Student: The target is an SCP2 domain-containing protein from Acidimicrobiales: MAQFLSEDWIEQAKAIREEYRGKAGDPPHAMKMNLNVKECPDGVGDGGVVEAHIDSTGEEMEMELGHLDSPELTVTLPYDVARSILVEGNPQAGMQAFMSGKIVVTGDMTKLMAMQNGAVDPVQLEIAGKIKDITDA

The starting design is a 67-residue minibinder: SNEARRELEEALESLKEEFEERLEEIRRRAREEGKSEEEEEREIAPARIEYIIAKALIKIFYRAFSQ

In silico complex, binder last:
């Protein structure tokens, strides 16, 4: 069990994802997105922030720490909101946070909107479940 | 797992219901105020965009954290 987005959590999540390398379907759309998770608790991130990026231009969607130099868009959201969506199974918190301005999107909004299409791959759902299982409550 | 699938499906259904409630509120107010169809659509469009973005972010997080 590890705290969401801690270094230990990231290492365990990477190990889980590696077990499924090559088994998920193609990403629905090509996108390069930077991500900032802010207001992180003590011991997570640097100065309360985790910087990451998501790249779906290859055969599989990839998520890594650090920012891309030339992203198409950047999403910034609070740690508690990100945790609510992924760990607590409460994505309504995500919609409420977006409607109240807590989730900030800058850049090519049309790339983001395209990602609402298509089902989440069953392999991706299996991985998400395993990552939830290793995450502290 | 089946738990993650159920949680995602419930989340997407909840978002759809919240969006539909917002649409009904907008339409009700438009009827009460005698707004044209164009005026009504101008209020609906932002709500629809918010719904699409919320749905996209949820799917991105499930897809990205599973990579």
């Amino acid at each position: 069990m590890a705290q969401f987005l801690s270094e230990d959590w990231i290492e365990q999540a990477k190990a889980i994802r590696e077990e499924y390398r090559g088994k998920a379907g193609d990403p629905p759309h090509a996108m390069k997105m930077n991500l900032n998770v802010k207001e992180c608790p003590d011991g997570v991130g640097d100065g309360g922030v985790v910087e990451a990026h998501i790249d779906s231009t290859g055969e599989e969607m990839e998520m890594e720490l650090g920012h891309l130099d030339s992203p198409e868009l950047t999403v910034t959201l609070p740690y508690d909101v990100a945790r609510s969506i992924l760990v607590e199974g409460n994505p309504q918190a995500g919609m409420q946070a977006f409607m109240s301005g807590k989730i900030v999107v800058t850049g090519d909004m049309t790339k983001l909107m395209a990602m609402q299409n298509g089902a989440v791959d069953p392999v991706q759902l299996e991985i998400a479940g395993k990552i939830k299982d290793i995450t502290d409550a | 797992s089946n738990e993650a699938r159920r949680e995602l499906e419930e989340a997407l259904e909840s978002l759809k219901e919240e969006f539909e409630e917002r649409l009904e509120e907008i339409r009700r107010r438009a009827r009460e105020e005698g707004k044209s169809e164009e005026e009504e659509e101008r209020e609906i469009a932002p709500a629809r965009i918010e719904y699409i973005i919320a749905k996209a972010l949820i799917k991105i997080f499930y897809r990205a954290f599973s990579q």

How does it sit?

Tutor: Its second helix supplies most of the interface. Binder L57, I60, F61 and F65 lie against a hydrophobic surface that includes target M31, I85, L86 and L112, while binder K59 and R63 hydrogen-bond to the target backbone around G118. The first helix rests on target P91, M95, M99 and L125. Every structure here, like every gain, loss or tie, is a computational estimate rather than a measurement.

Student: What happens with L to A at position 15 and E to Q at position 50?

Tutor: L15 touches target M95, and E50 lies against target F98 and M99. The candidate comes out level in the prediction, so the parent, our best design so far, stays. Both replacements keep those contacts, suggesting that neither leucine's bulk nor glutamate's charge is essential.

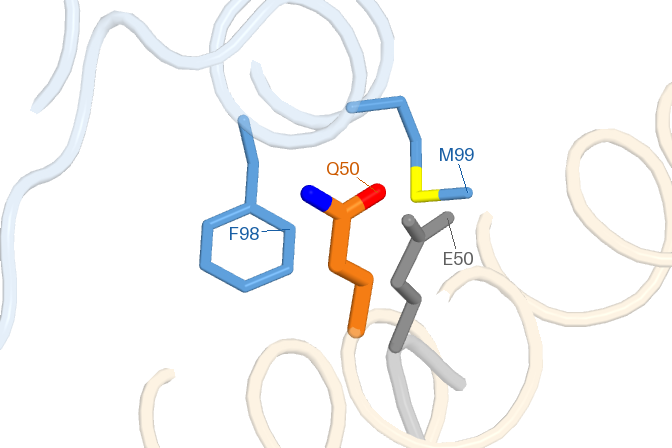
E to Q at position 50 beside target F98 and M99, with the old side chain gray, the new one orange and target residues blue. Only one of the repeated predictions is pictured each time, with dashes for its possible hydrogen bonds; a bond that most other predictions lack is treated as absent in the text.

Student: And R to M at position 22?

Tutor: R22 rests on target M99. The prediction is about even, and the parent stays. Methionine reaches target M95 as well, but perhaps arginine's long aliphatic stem already covers this patch adequately.

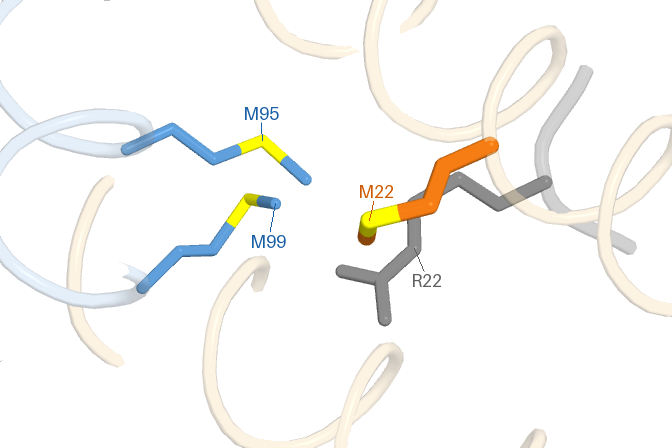
R to M at position 22, with target M95 and M99.

Student: What about K to S at position 59 with Y to Q at position 62?

Tutor: K59 hydrogen-bonds to the backbone of target Q116 and G118, and Y62 packs against target V120, L125 and A128. This candidate comes out behind, with no reliable placement. Serine is probably too short for those bonds, and glutamine lacks the ring's broad surface, but either could be responsible.

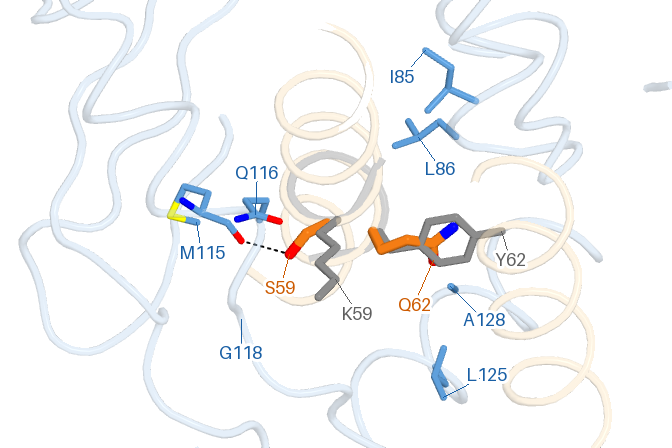
K to S at position 59 and Y to Q at position 62, near target Q116, G118, L125 and A128.

Student: F to S at position 65, with S to E at position 66?

Tutor: F65 nestles among target F4, W9, M63 and L86, while S66 meets target Q124 and I127. The pair falls behind the parent, and its pose is uncertain. Losing the ring may leave a hydrophobic hollow empty, or glutamate may crowd its neighbors.

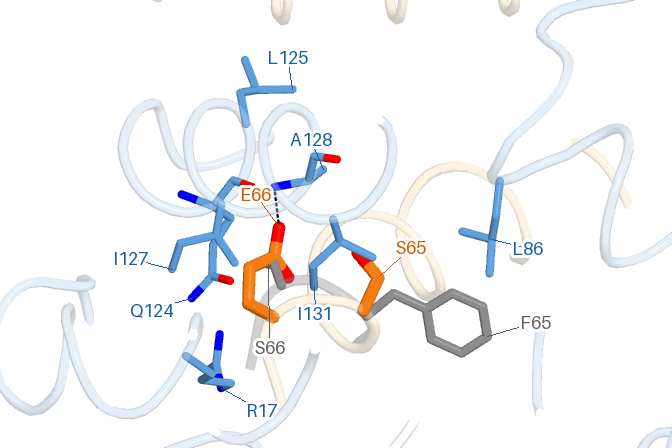
F to S at position 65 and S to E at position 66, near target L86, Q124 and I127.

Student: How about L to R at position 15 and S to A at position 66?

Tutor: The old residues touch target M95 and target Q124 and I127, respectively. The prediction puts this one behind, without a dependable pose. Since alanine is tolerated at 15, arginine's size or charge may be the trouble, though the lost hydroxyl at 66 could also matter.

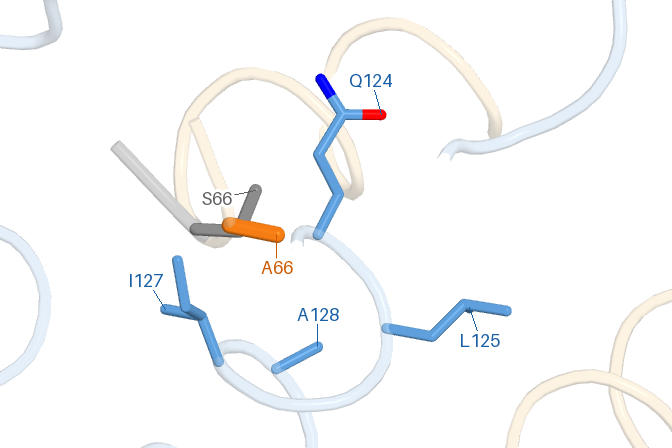
S to A at position 66, near target Q124 and I127.

Student: What does K to E at position 55 do?

Tutor: K55 lies along target Q116 and hydrogen-bonds to it. The substitution comes out behind, and the binder has no convincing position. Glutamate is shorter, oppositely charged and unable to donate a hydrogen bond, so it probably cannot fill lysine's role.

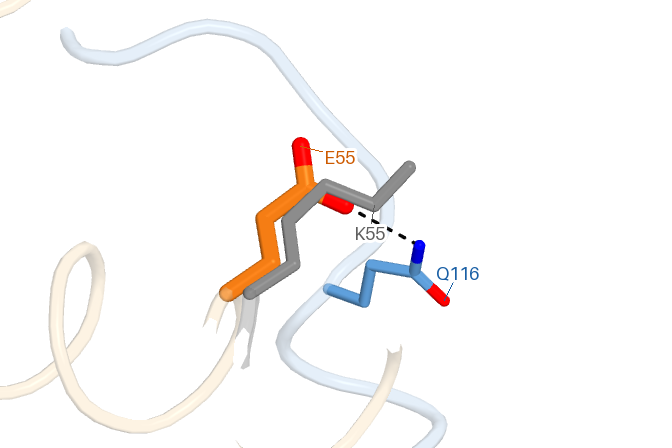
K to E at position 55, beside target Q116.

Student: A to S at position 64?

Tutor: A64 sits against target I54 and M63. The prediction shows no real change, so alanine stays. Serine keeps both contacts and seems small enough to fit. Binder I60 and Q67 pick up contacts with target M61 and R17, respectively, without evident benefit.

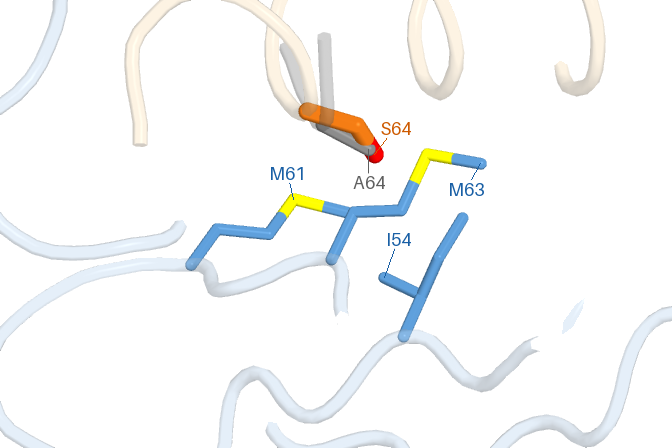
A to S at position 64, with target I54, M61 and M63.

Student: And I to Q at position 52?

Tutor: I52 touches target M113 and Q116. The candidate ties with the parent and is set aside. Glutamine meets the same partners, so this spot apparently tolerates polarity. Elsewhere, binder S66 gains a hydrogen bond to the backbone of target Q124.

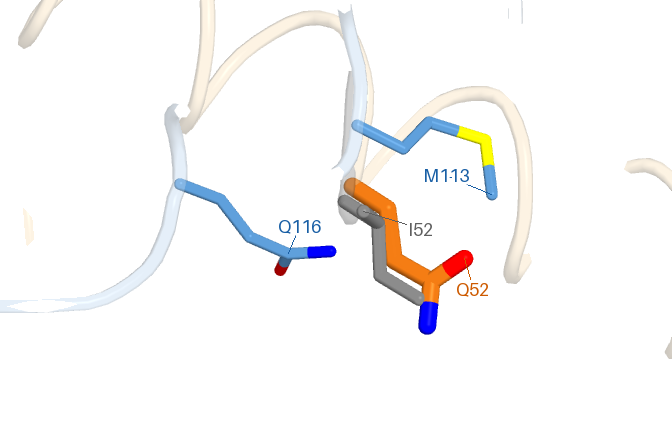
I to Q at position 52, with target M113 and Q116.

Student: What about P to K at position 46?

Tutor: P46, in the second helix, has no lasting contact with the target. The candidate comes out ahead in the prediction and becomes the parent. Lysine makes no lasting contact either, but binder L15, I53 and I58 now reach target Q92, L112 and I85, respectively. Proline interrupts helical hydrogen bonding, so removing it may help the helix settle.

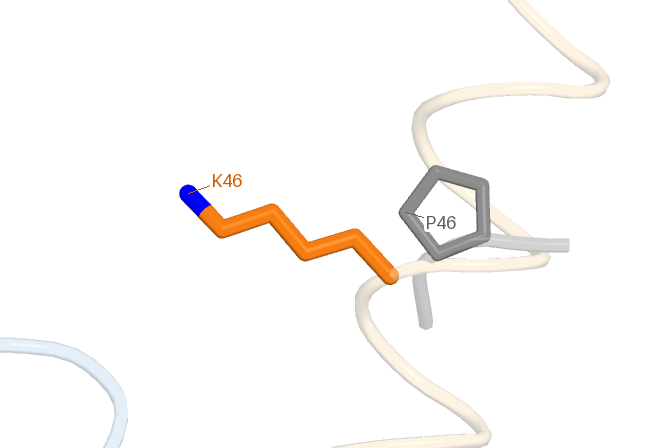
P to K at position 46, with no target residue close enough to draw.

Student: I to V at position 53?

Tutor: I53 packs against target F98, M109 and L112. Valine comes out ahead and is carried forward. It keeps F98 and L112 but gives up M109. A smaller hydrophobic side chain may fit more comfortably, though the contacts alone do not explain the gain.

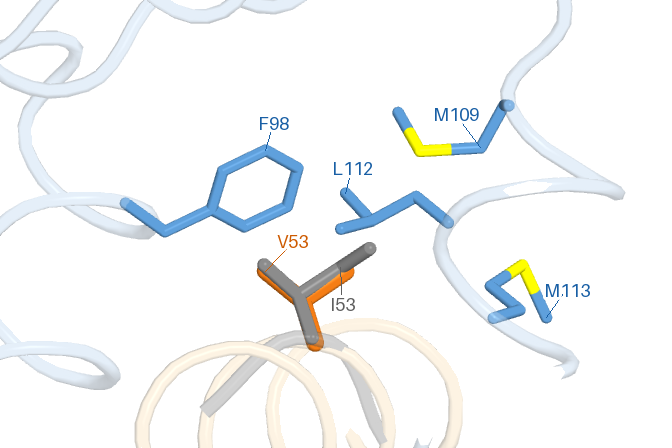
I to V at position 53, near target F98, M109 and L112.

Student: How about A to S at position 4 and Q to S at position 67?

Tutor: In this parent, A4 touches target L125 and Q67 touches target M61. Together they move ahead in the prediction, and both are kept. Each serine holds the old contact and adds a hydrogen bond to that residue's backbone, and the backbone of S67 bonds to target R17. These bonds may secure the binder's ends, but neither substitution can take sole credit.

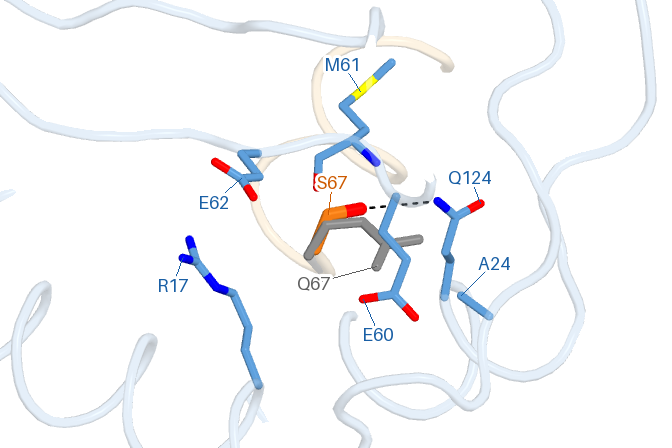
Q to S at position 67, near target R17 and M61.

Student: R to Y at position 22, with I to Y at position 60?

Tutor: R22 rests on target M99, and I60 fits against target M31 and M115. This candidate lands far behind, with no trustworthy pose. Tyrosine may be too bulky between those methionines at 60, although the ring at 22 could contribute.

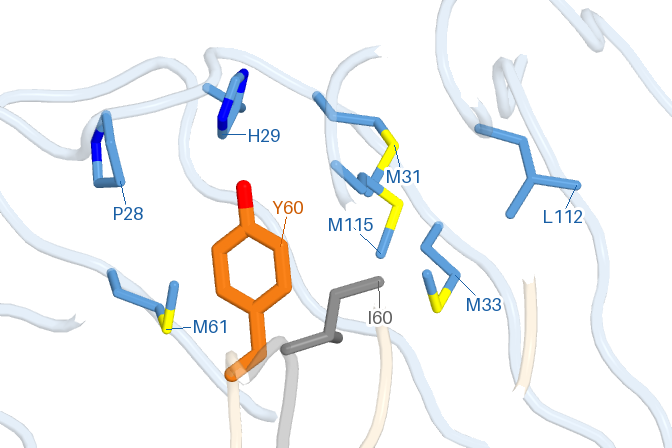
I to Y at position 60, near target M31 and M115.

Student: And A to M at position 54 with S to E at position 66?

Tutor: Binder A54 touches target M95. S66 now packs against target Q124 and I127 and bonds to the backbone of Q124 and A128. The prediction leaves the pair far behind. Methionine spreads across target G94, M95 and F98, while glutamate only touches A128, without the hydrogen bonds. Other contacts shift too, suggesting that the larger side chains displace the helix.

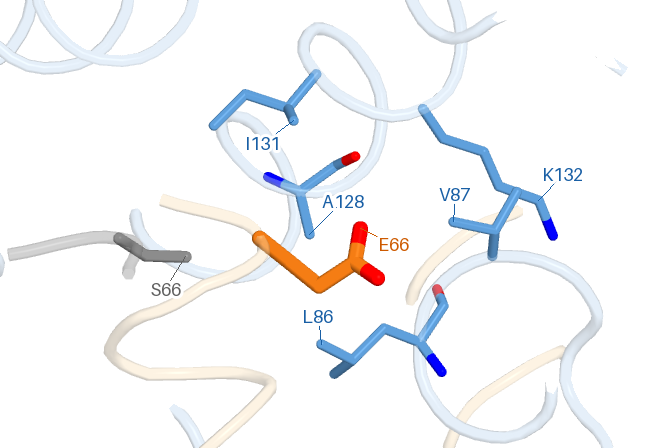
S to E at position 66 near target A128, I131 and K132, with the old binder laid onto the new pose.

Student: What about L to F at position 15 and F to Y at position 65?

Tutor: L15 now meets target P91, Q92 and M95, and F65 meets target L5, W9, M63 and L86. The candidate comes out far behind and cannot be placed reliably. The ring at 15 may be too large, or the hydroxyl at 65 may suit its nonpolar surroundings poorly.

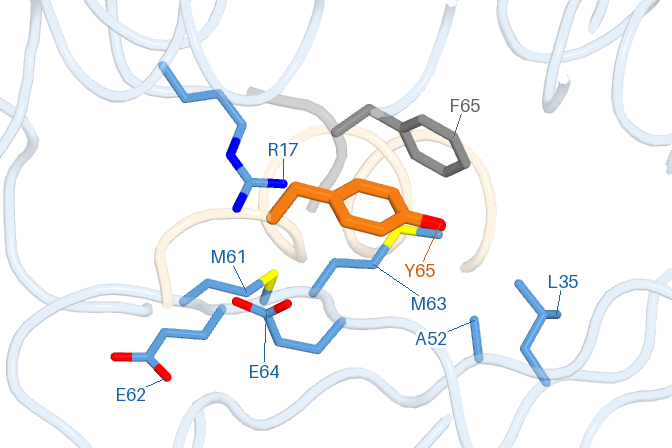
F to Y at position 65 near target R17, L35 and M63, with the variant laid onto the parent's pose.

Student: S to L at position 14, with K to F at position 59?

Tutor: S14 hydrogen-bonds to target Q92, and K59 to the backbone of target Q116 and G118. These substitutions trail the parent by a wide margin, leaving the pose unresolved. Neither new side chain can make hydrogen bonds, a plausible reason for the drop.

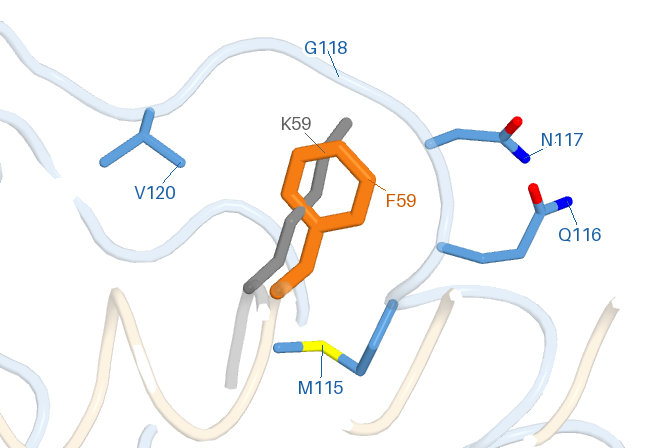
K to F at position 59, near target Q116, G118 and V120.

Student: And S to N at position 4 with E to G at position 50?

Tutor: S4 touches target L125 and bonds to its backbone, while E50 lies against target F98 and M99. The candidate comes out ahead, and both substitutions are kept. Asparagine preserves serine's contacts, and glycine only grazes target M95 and F98. Binder F19 reaches target M95 and binder K46 bonds to the backbone of target M99, though some packing by binder L57, I58 and F61 is lost. Removing the side chain at 50 may let the binder draw closer, but its effect is not isolated.

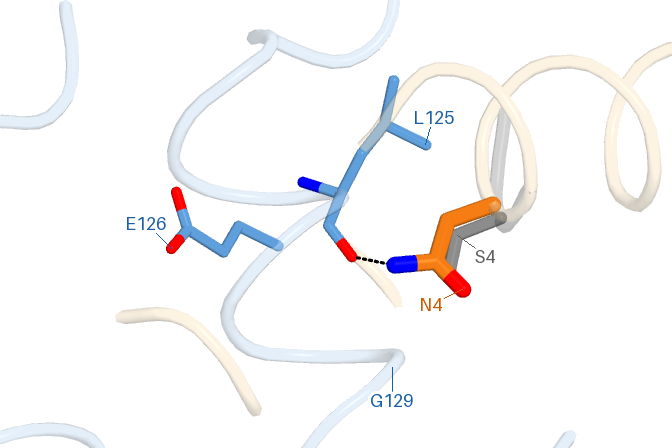
S to N at position 4, near target L125, E126 and G129.

Student: Which design is best overall?

Tutor: That last candidate, which comes out far ahead of the start with a confidently predicted interface: SNENRRELEEALESLKEEFEERLEEIRRRAREEGKSEEEEEREIAKARIGYIVAKALIKIFYRAFSS

It differs from the start in binder N4, K46, G50, V53 and S67.

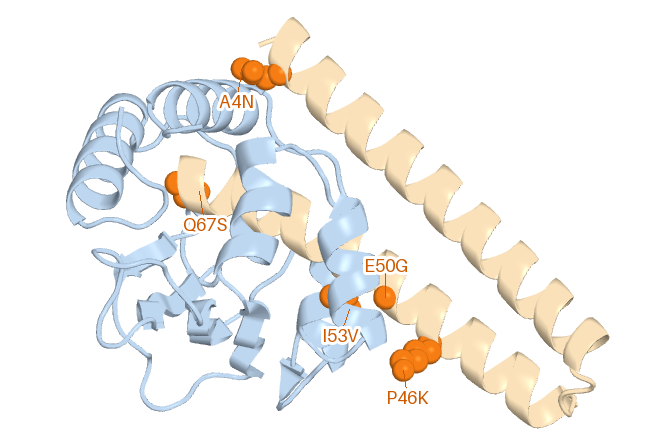
The final complex, with the target pale blue, the binder pale orange and side chains that differ from the start as orange spheres.

Student: So what does this target want from a binder?

Tutor: The predictions favor a helix presenting hydrophobic side chains at binder positions 57, 58, 60, 61 and 65, with tyrosine at 62. Beside these, K55, K59 and R63 supply long hydrogen-bond donors to the target stretch from M115 to A119. The best design also has valine at 53, small residues at 50, 54, 64 and 66, and short polar ones at 4 and 67 that bond to target backbone. Position 52 accepts glutamine, and 22 accepts methionine.

The predictions argue against proline at 46 and glutamate at 55. They also caution against extra bulk at 15, 54, 60 or 66 and against replacing K59, Y62 or F65, though that evidence comes only from paired substitutions.